A minibinder against a 3'-5' exonuclease from Lactobacillus delbrueckii

The target is a Lactobacillus delbrueckii 3'-5' exonuclease, or possibly one domain of it: MDPKLHDYTVFDLEITGKKIIQIGALKVRDDQTVAKFSTYVNPSLEKINDYVSHLTGISNYQTDAVPLIDEVMPDFLDFVGDDTLVGHNILSFDCNVLADNGYPVANPKLDTLLLANSS

The starting design is a minibinder of 64 residues: MTLEEFEKALENIPESNERRFNAPIRPRTIAIALFMEAISEGGSKSFKKELQKAIEKYSPRKRI

Backbone model:
């Protein structure tokens, strides 16, 4: 598909186990980044081990003090609205993580892994 | 624009999450945004490859 996309939201997740610990998103309009959404997420009982903490820079100290996913996700979903969602490997990873956590998204999707392979 | 320049520019972009628990936007996310910008504006093939490499470097946990 020829990506004549100028309005979209880039998003990206970090996890511990199967639980989301960070959401980051950039809203793009007319090829310009116009807003961002960023938050840590409390993974509840799924602790962040030293390996994950080293890779992500996120620690239990940070996530134990923040709201749980059910308090955060409505705001994230409102931010993305009906936008095409853009991300790397999101078809196989990020969108499955969202669905596994109870928040499947139906937005049109553009996976930069697939786009890079076809260019 | 470089990843570092884009990261600096994000300081001027409005944060939509009104809670006080903001996380930094990760370099991986920035690289994805720059890759999309390069595709849209017809960026060079070598620049797009550099951004793809940066995305992969920052995504070790997303490999299938």
């Amino acid at each position: 598909m020829d990506p004549k996309l100028h309005d979209y939201t880039v998003f990206d997740l970090e996890i511990t186990g199967k639980k989301i610990i960070q959401i980051g998103a950039l809203k793009v309009r007319d090829d310009q980044t116009v807003a961002k959404f960023s938050t840590y997420v409390n993974p509840s009982l799924e602790k962040i081990n030293d390996y994950v903490s080293h890779l992500t820079g996120i620690s239990n100290y940070q996530t134990d003090a923040v709201p749980l996913i059910d308090e955060v996700m409505p705001d994230f979903l409102d931010f993305v609205g009906d936008d095409t969602l853009v991300g790397h490997n999101i078809l196989s990873f990020d969108c499955n993580v969202l669905a596994d956590n109870g928040y499947p998204v139906a937005n049109p999707k553009l996976d930069t892994l697939l786009l890079a392979n076809s260019s | 624009m470089t990843l570092e320049e884009f990261e600096k520019a994000l300081e001027n972009i409005p944060e939509s999450n009104e809670r006080r628990f903001n996380a930094p936007i990760r370099p991986r996310t920035i690289a994805i945004a720059l890759f999309m910008e390069a595709i849209s504006e017809g960026g060079s093939k070598s620049f797009k490859k550099e951004l793809q490499k940066a995305i992969e470097k920052y995504s070790p946990r997303k490999r299938i």

All structures and all changes in binding described here are computed predictions, unconfirmed by experiment. Target residues are marked as such, and all others belong to the binder.

The binder has three helices. The long loop after the first follows the target strand containing K36 and S38, hydrogen-bonding to its backbone. R26 and R28 face the acidic target pair D12 and E14, while the second helix lays I32, F35, M36 and I39 on a largely nonpolar surface. The third helix and tail reach target H88 and its surroundings. Each candidate is made from the best design so far, called the parent, and compared with it. Swaps are carried forward only when a candidate becomes the new parent.

1. E15S with R26S is predicted to weaken binding. S15 lacks the glutamate's hydrogen bonds to target S38. S26 trades a salt bridge to target E14 and bonds to target Q22 and T56 for a hydrogen bond to target D12. Serine's short reach could be costly at either site.

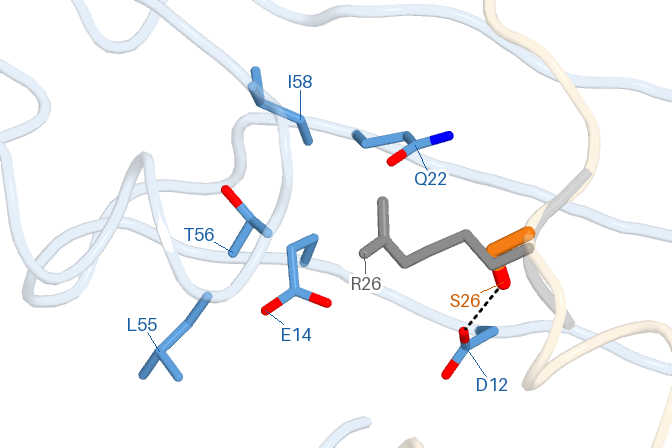
R26S beside target D12, E14, Q22 and T56, with the old side chain gray, the new one orange and target residues blue. Only one of the repeated predictions is pictured each time, with dashes for its possible hydrogen bonds; a bond that most other predictions lack is treated as absent in the text.

2. With P14K and F35Q, the modelled interface deteriorates sharply. Position 14 loses its backbone pairing with target K36. Q35 hydrogen-bonds to target T112 but no longer covers target L115 and A116 as the ring did. Both a loosened loop and lost nonpolar packing may contribute.

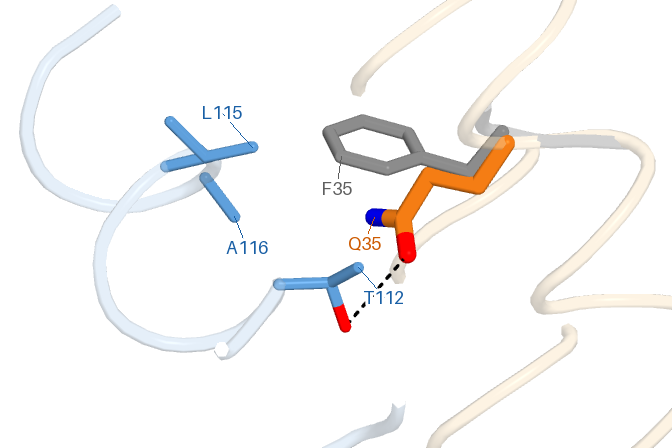
F35Q beside target T112, L115 and A116.

3. R26S with I32T ranks about level with the parent. S26 again bonds to target D12, and the smaller T32 keeps target V10 and G87 while leaving target H88. R26 is thus replaceable in this setting, suggesting that E15S hurts the first candidate or that I32T compensates here.

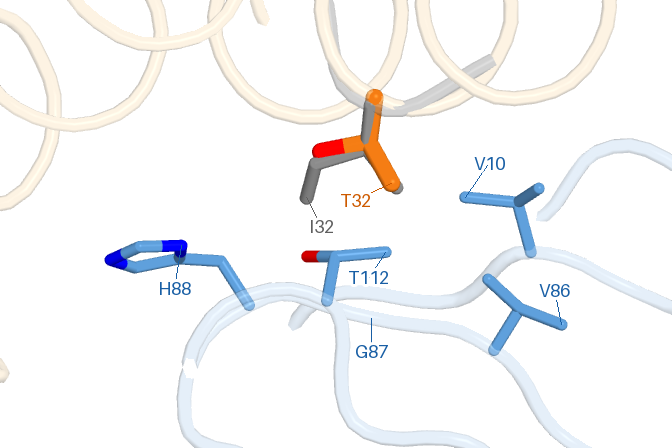
I32T among target V10, G87 and H88.

4. I25P and I39N are expected to reduce affinity. P25 gives up packing against target G24, L26 and K36, and polar N39 only grazes target L115. Removing branched hydrocarbon from beside these target leucines is a plausible cause, though the swaps cannot be separated.

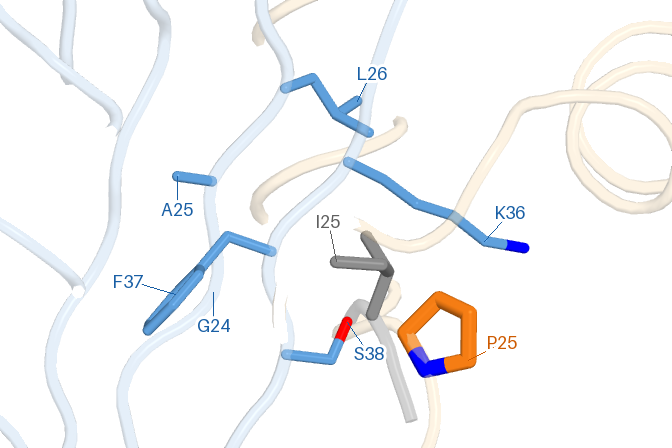
I25P near target G24, L26, K36 and S38.

5. The candidate carrying A23S and I32K ranks worse. S23 adds hydrogen bonds to target Q22 and T39. K32 forms a salt bridge to target D12, while K62 loses its own. The cost of burying polar groups, particularly a charge beside target V10, may outweigh the new bonds.

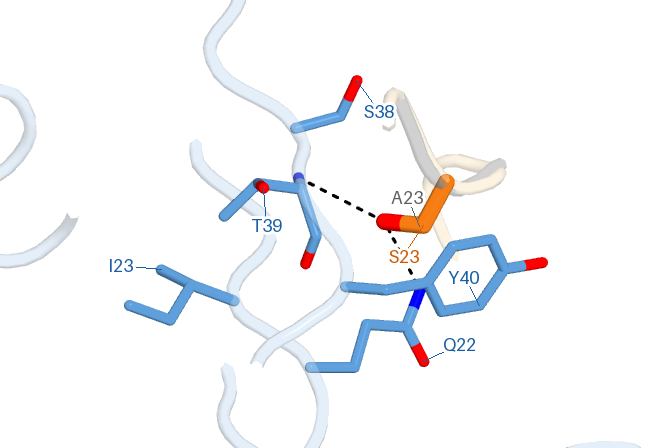
A23S with target Q22, S38, T39 and Y40.

6. I13F plus A23I makes the design less likely to bind, by the model. Both larger side chains keep their partners, with F13 adding target V34 and I23 pressing on target S38. Meanwhile E15 loses its hold on target F37 and S38. Extra bulk may shift the loop, but the contacts give no firm explanation.

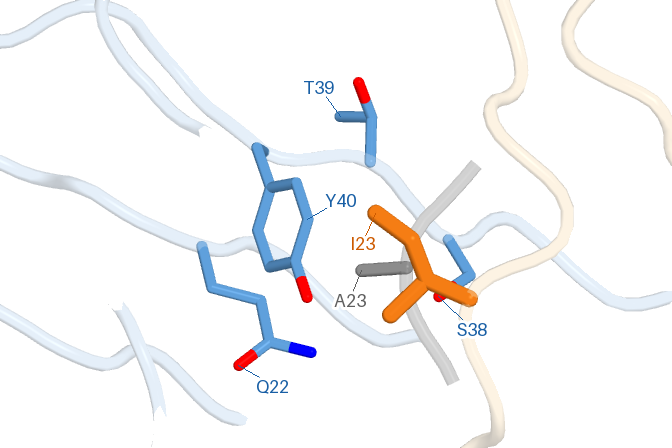
A23I against target Q22, S38, T39 and Y40.

7. I13V and R19A leave predicted binding essentially unchanged. V13 adds target V34 and a backbone bond to target K36, whereas A19 drops the arginine's links to target E71 and D75. New backbone bonds from A23 and P24 to target S38 may compensate. E15 loses the same contacts as in the previous candidate, so that loss need not be decisive.

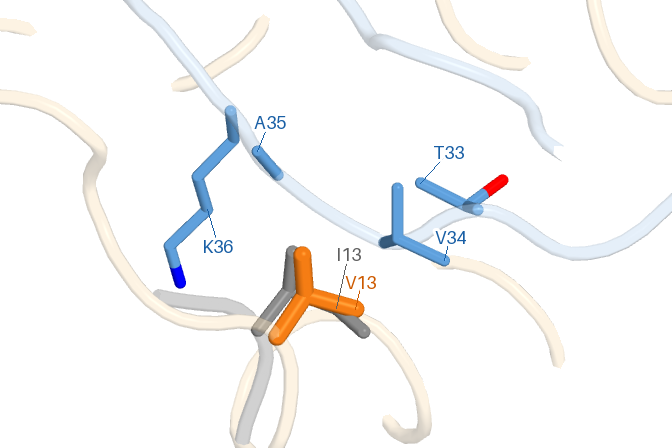
I13V along target T33, V34, A35 and K36.

8. With T29I and I64Q, the ranking holds steady. I29 exchanges a hydrogen bond to target D12 for broader packing that includes target V10, F11 and A25. Q64 hydrogen-bonds to target N89 and S92, which the isoleucine only brushed. These gains may merely offset the lost bond.

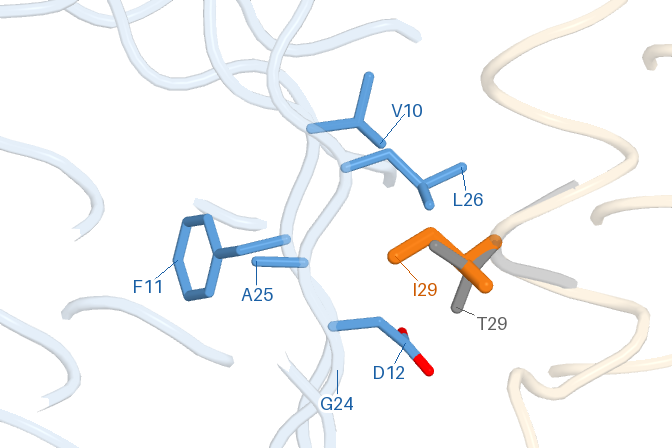
T29I among target V10, F11, D12 and L26.

9. L10T together with R28M is predicted to weaken binding. T10 preserves the backbone bond to target K36. M28 rests against target D12 and H88 but cannot make the arginine's salt bridges to target D12 and E14. Lost charge pairing is a likely contributor, although loop hydrogen bonds also disappear.

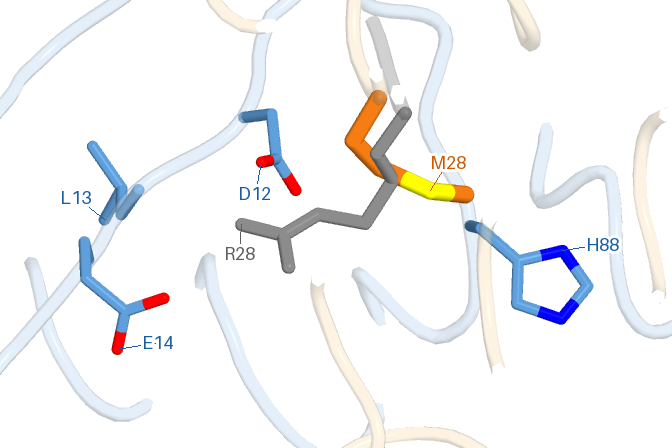
R28M facing target D12, L13, E14 and H88.

10. The modelled interface deteriorates with F21L and N22Y. Position 21 leaves target V66 and P67 for target K36 and loses its backbone pairing with target Y40. Y22 settles against target T39, while P14 and E15 lose strand contacts. The loop appears to rearrange into a poorer fit.

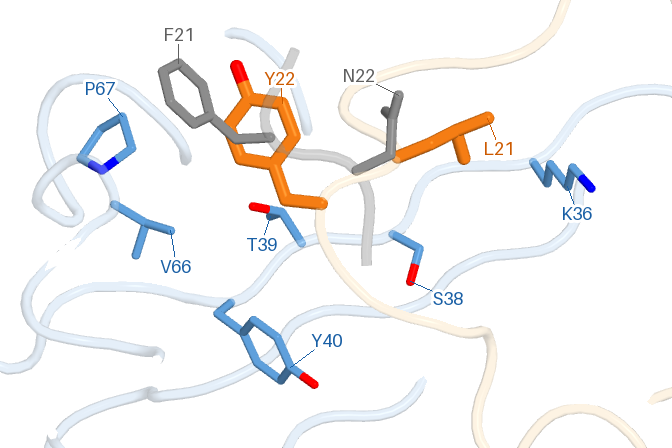
F21L and N22Y near target K36, T39, Y40, V66 and P67, with the old binder laid onto the new pose.

11. S16Q and P24Q have little effect on expected affinity. Q16 retains the backbone pairing with target K36 and lies against target A35 and F79. Q24 retains the backbone bond to target Q22. Reliance on main-chain bonds may explain why both positions accept another side chain.

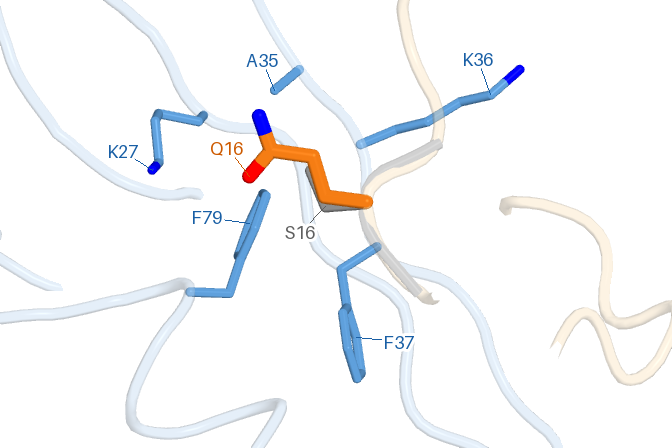
S16Q beside target A35, K36 and F79.

12. S16R with Q52M is predicted to strengthen binding, and this candidate becomes the parent. R16 makes the same contacts as Q16 did. M52 extends from target A116 to target H88 and T112, a surface that may suit its flexible, nonpolar chain. Neither swap is tested alone, so the gain belongs to the pair.

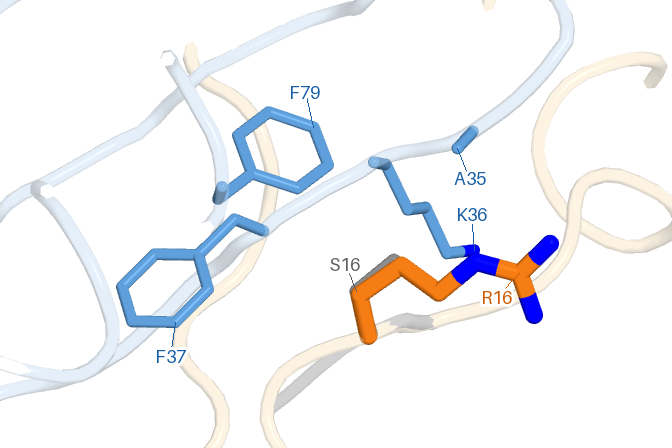
S16R beside target A35, K36, F37 and F79.

13. With F6Y and M36F, the modelled interface improves, and both swaps pass into the new parent. Where F6 only skims the surface, Y6 rests on target L26 and hydrogen-bonds to target T33. F36 keeps target Y8, V86 and L110 and adds target L5, T112 and L115. A better anchored first helix and a better filled hydrophobic patch could both help.

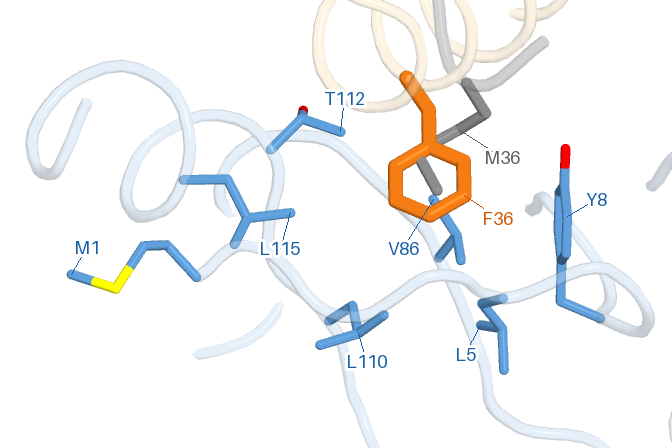
M36F among target L5, Y8, V86, L110, T112 and L115.

14. R20Y and A33R rank worse. Y20 scarcely reaches target A65 and V66. R33 spreads beyond the alanine's partner, target V10, to target Y8, L26 and V28, and hydrogen-bonds to target Y8 and D31. A bulky cation may be costly in these mostly nonpolar surroundings despite the added contacts.

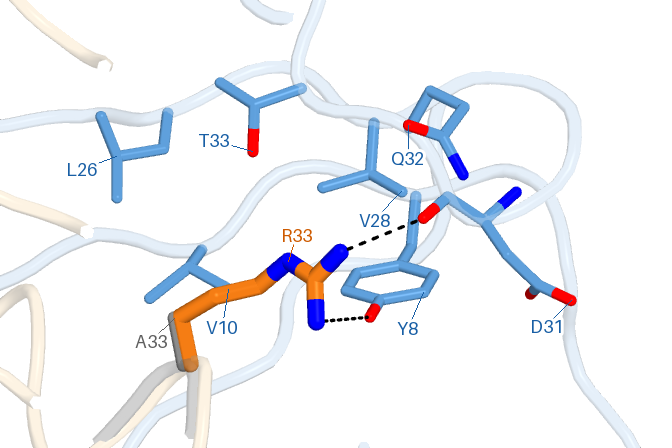
A33R near target Y8, V10, L26, V28 and D31.

15. E11K with I13V is about as likely to bind as the parent, by the model. Position 11 hardly meets target K36 with either charge. V13 keeps the isoleucine's partners and again adds target V34, suggesting that either branched side chain fits.

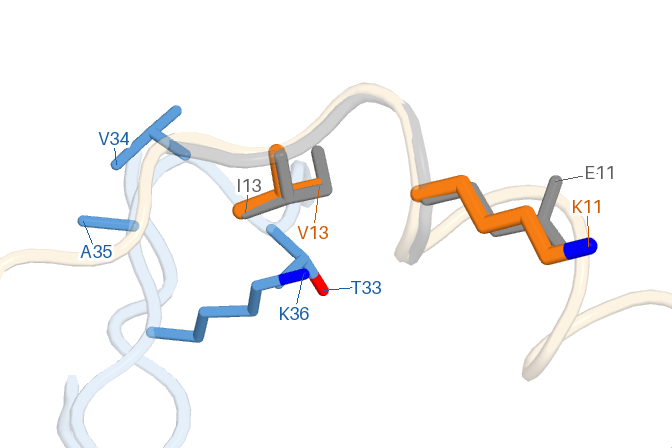
I13V and E11K beside target T33, V34, A35 and K36.

16. A33R paired with F36I is expected to reduce affinity. R33 sits much as before, while I36 loses the ring's contacts with target L5, L110 and L115. An underfilled patch may matter, but A33R also appears in another poorer candidate, so F36I cannot be singled out.

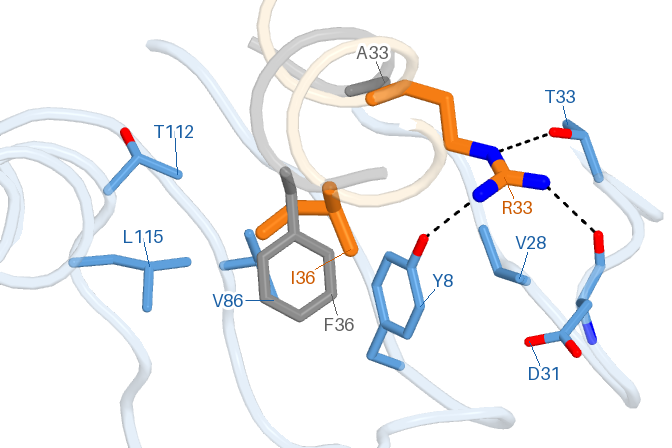
F36I and A33R with target Y8, V28, D31, V86 and L115.

17. P24Q and I39H leave the modelled interface about as good as before. Q24 keeps the backbone bonds to target Q22 and S38, and H39 still lies against target L115. The histidine ring seems to supply packing that asparagine did not.

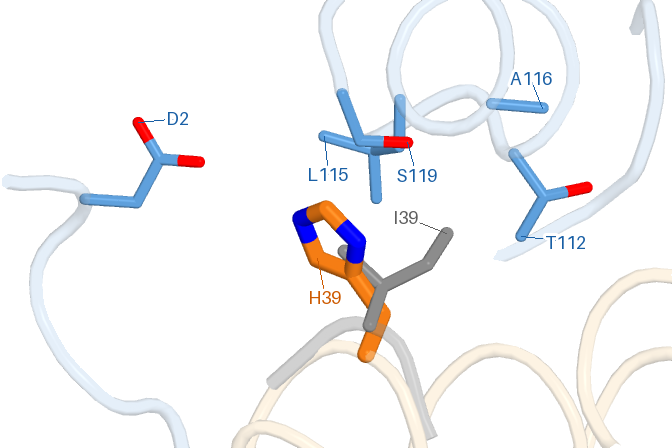
I39H near target T112, L115 and A116.

18. L10D with A23N is predicted to weaken binding greatly. D10 gains a salt bridge to target K36 but abandons target L26. N23 makes a side-chain bond to target S38 yet loses its backbone pairing there and its packing against target Q22 and T39. P24 loses its backbone bonds too. The new polar contacts apparently cannot replace a close fit.

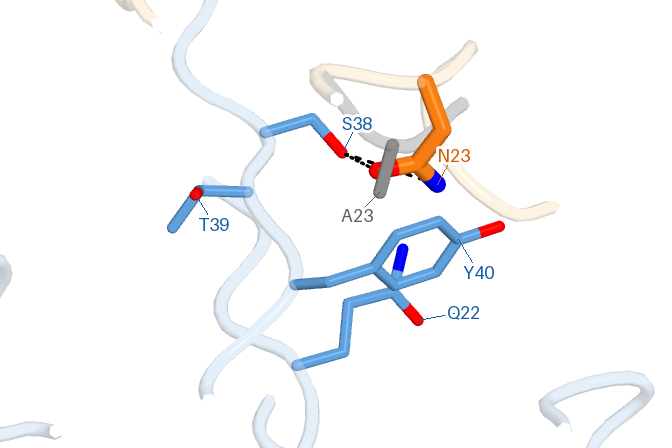
A23N with target Q22, S38, T39 and Y40.

19. S40R and I55A rank worse. R40 gains a salt bridge to target D31 and a bond to the backbone of target L5, and A55 still touches target H88. In the tail, P60 leaves target I15 and F93 and R63 loses its salt bridge to target E14, which may outweigh the gains.

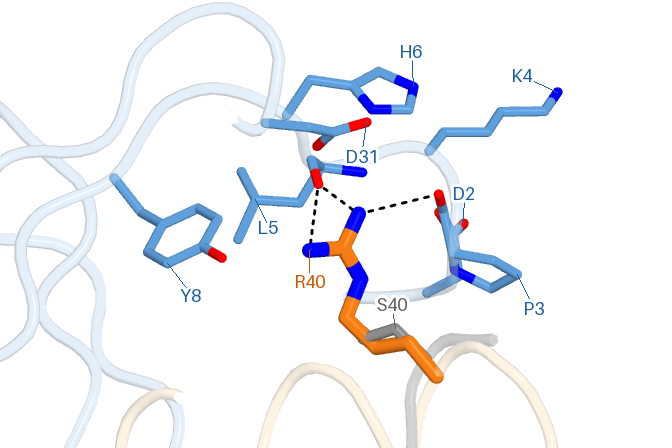
S40R near target K4, L5 and D31.

The best design is candidate 13, which carries F6Y, S16R, M36F and Q52M, ranks better than the start and has a confidently predicted interface: MTLEEYEKALENIPERNERRFNAPIRPRTIAIALFFEAISEGGSKSFKKELMKAIEKYSPRKRI

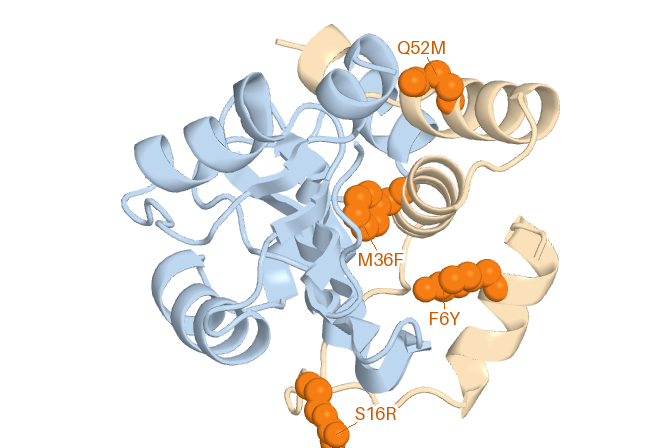
The final complex, with the target pale blue, the binder pale orange and side chains that differ from the start as orange spheres.

The predictions favor a loop that follows the target strand at K36 and S38 closely through backbone bonds. They favor retaining P14, E15, a small A23, an aromatic F21 against target V66 and P67, and a nonpolar I25 against target L26. Beside the acidic target D12, they favor keeping the positive R28.

On the helices, the predictions favor nonpolar coverage, with L10 and F35 retained, F36 introduced together with Y6, and M52 together with the loop's R16. Valine at 13, glutamine at 24, threonine at 32 and histidine at 39 appear tolerated. Changes to avoid include larger residues at 23, charges at 10, 32 or 33, and loss of the rings at 21, 35 or 36. Because the swaps come in pairs, each preference is an inference, but added hydrogen bonds and salt bridges repeatedly fail to improve predicted binding when the existing fit is disturbed.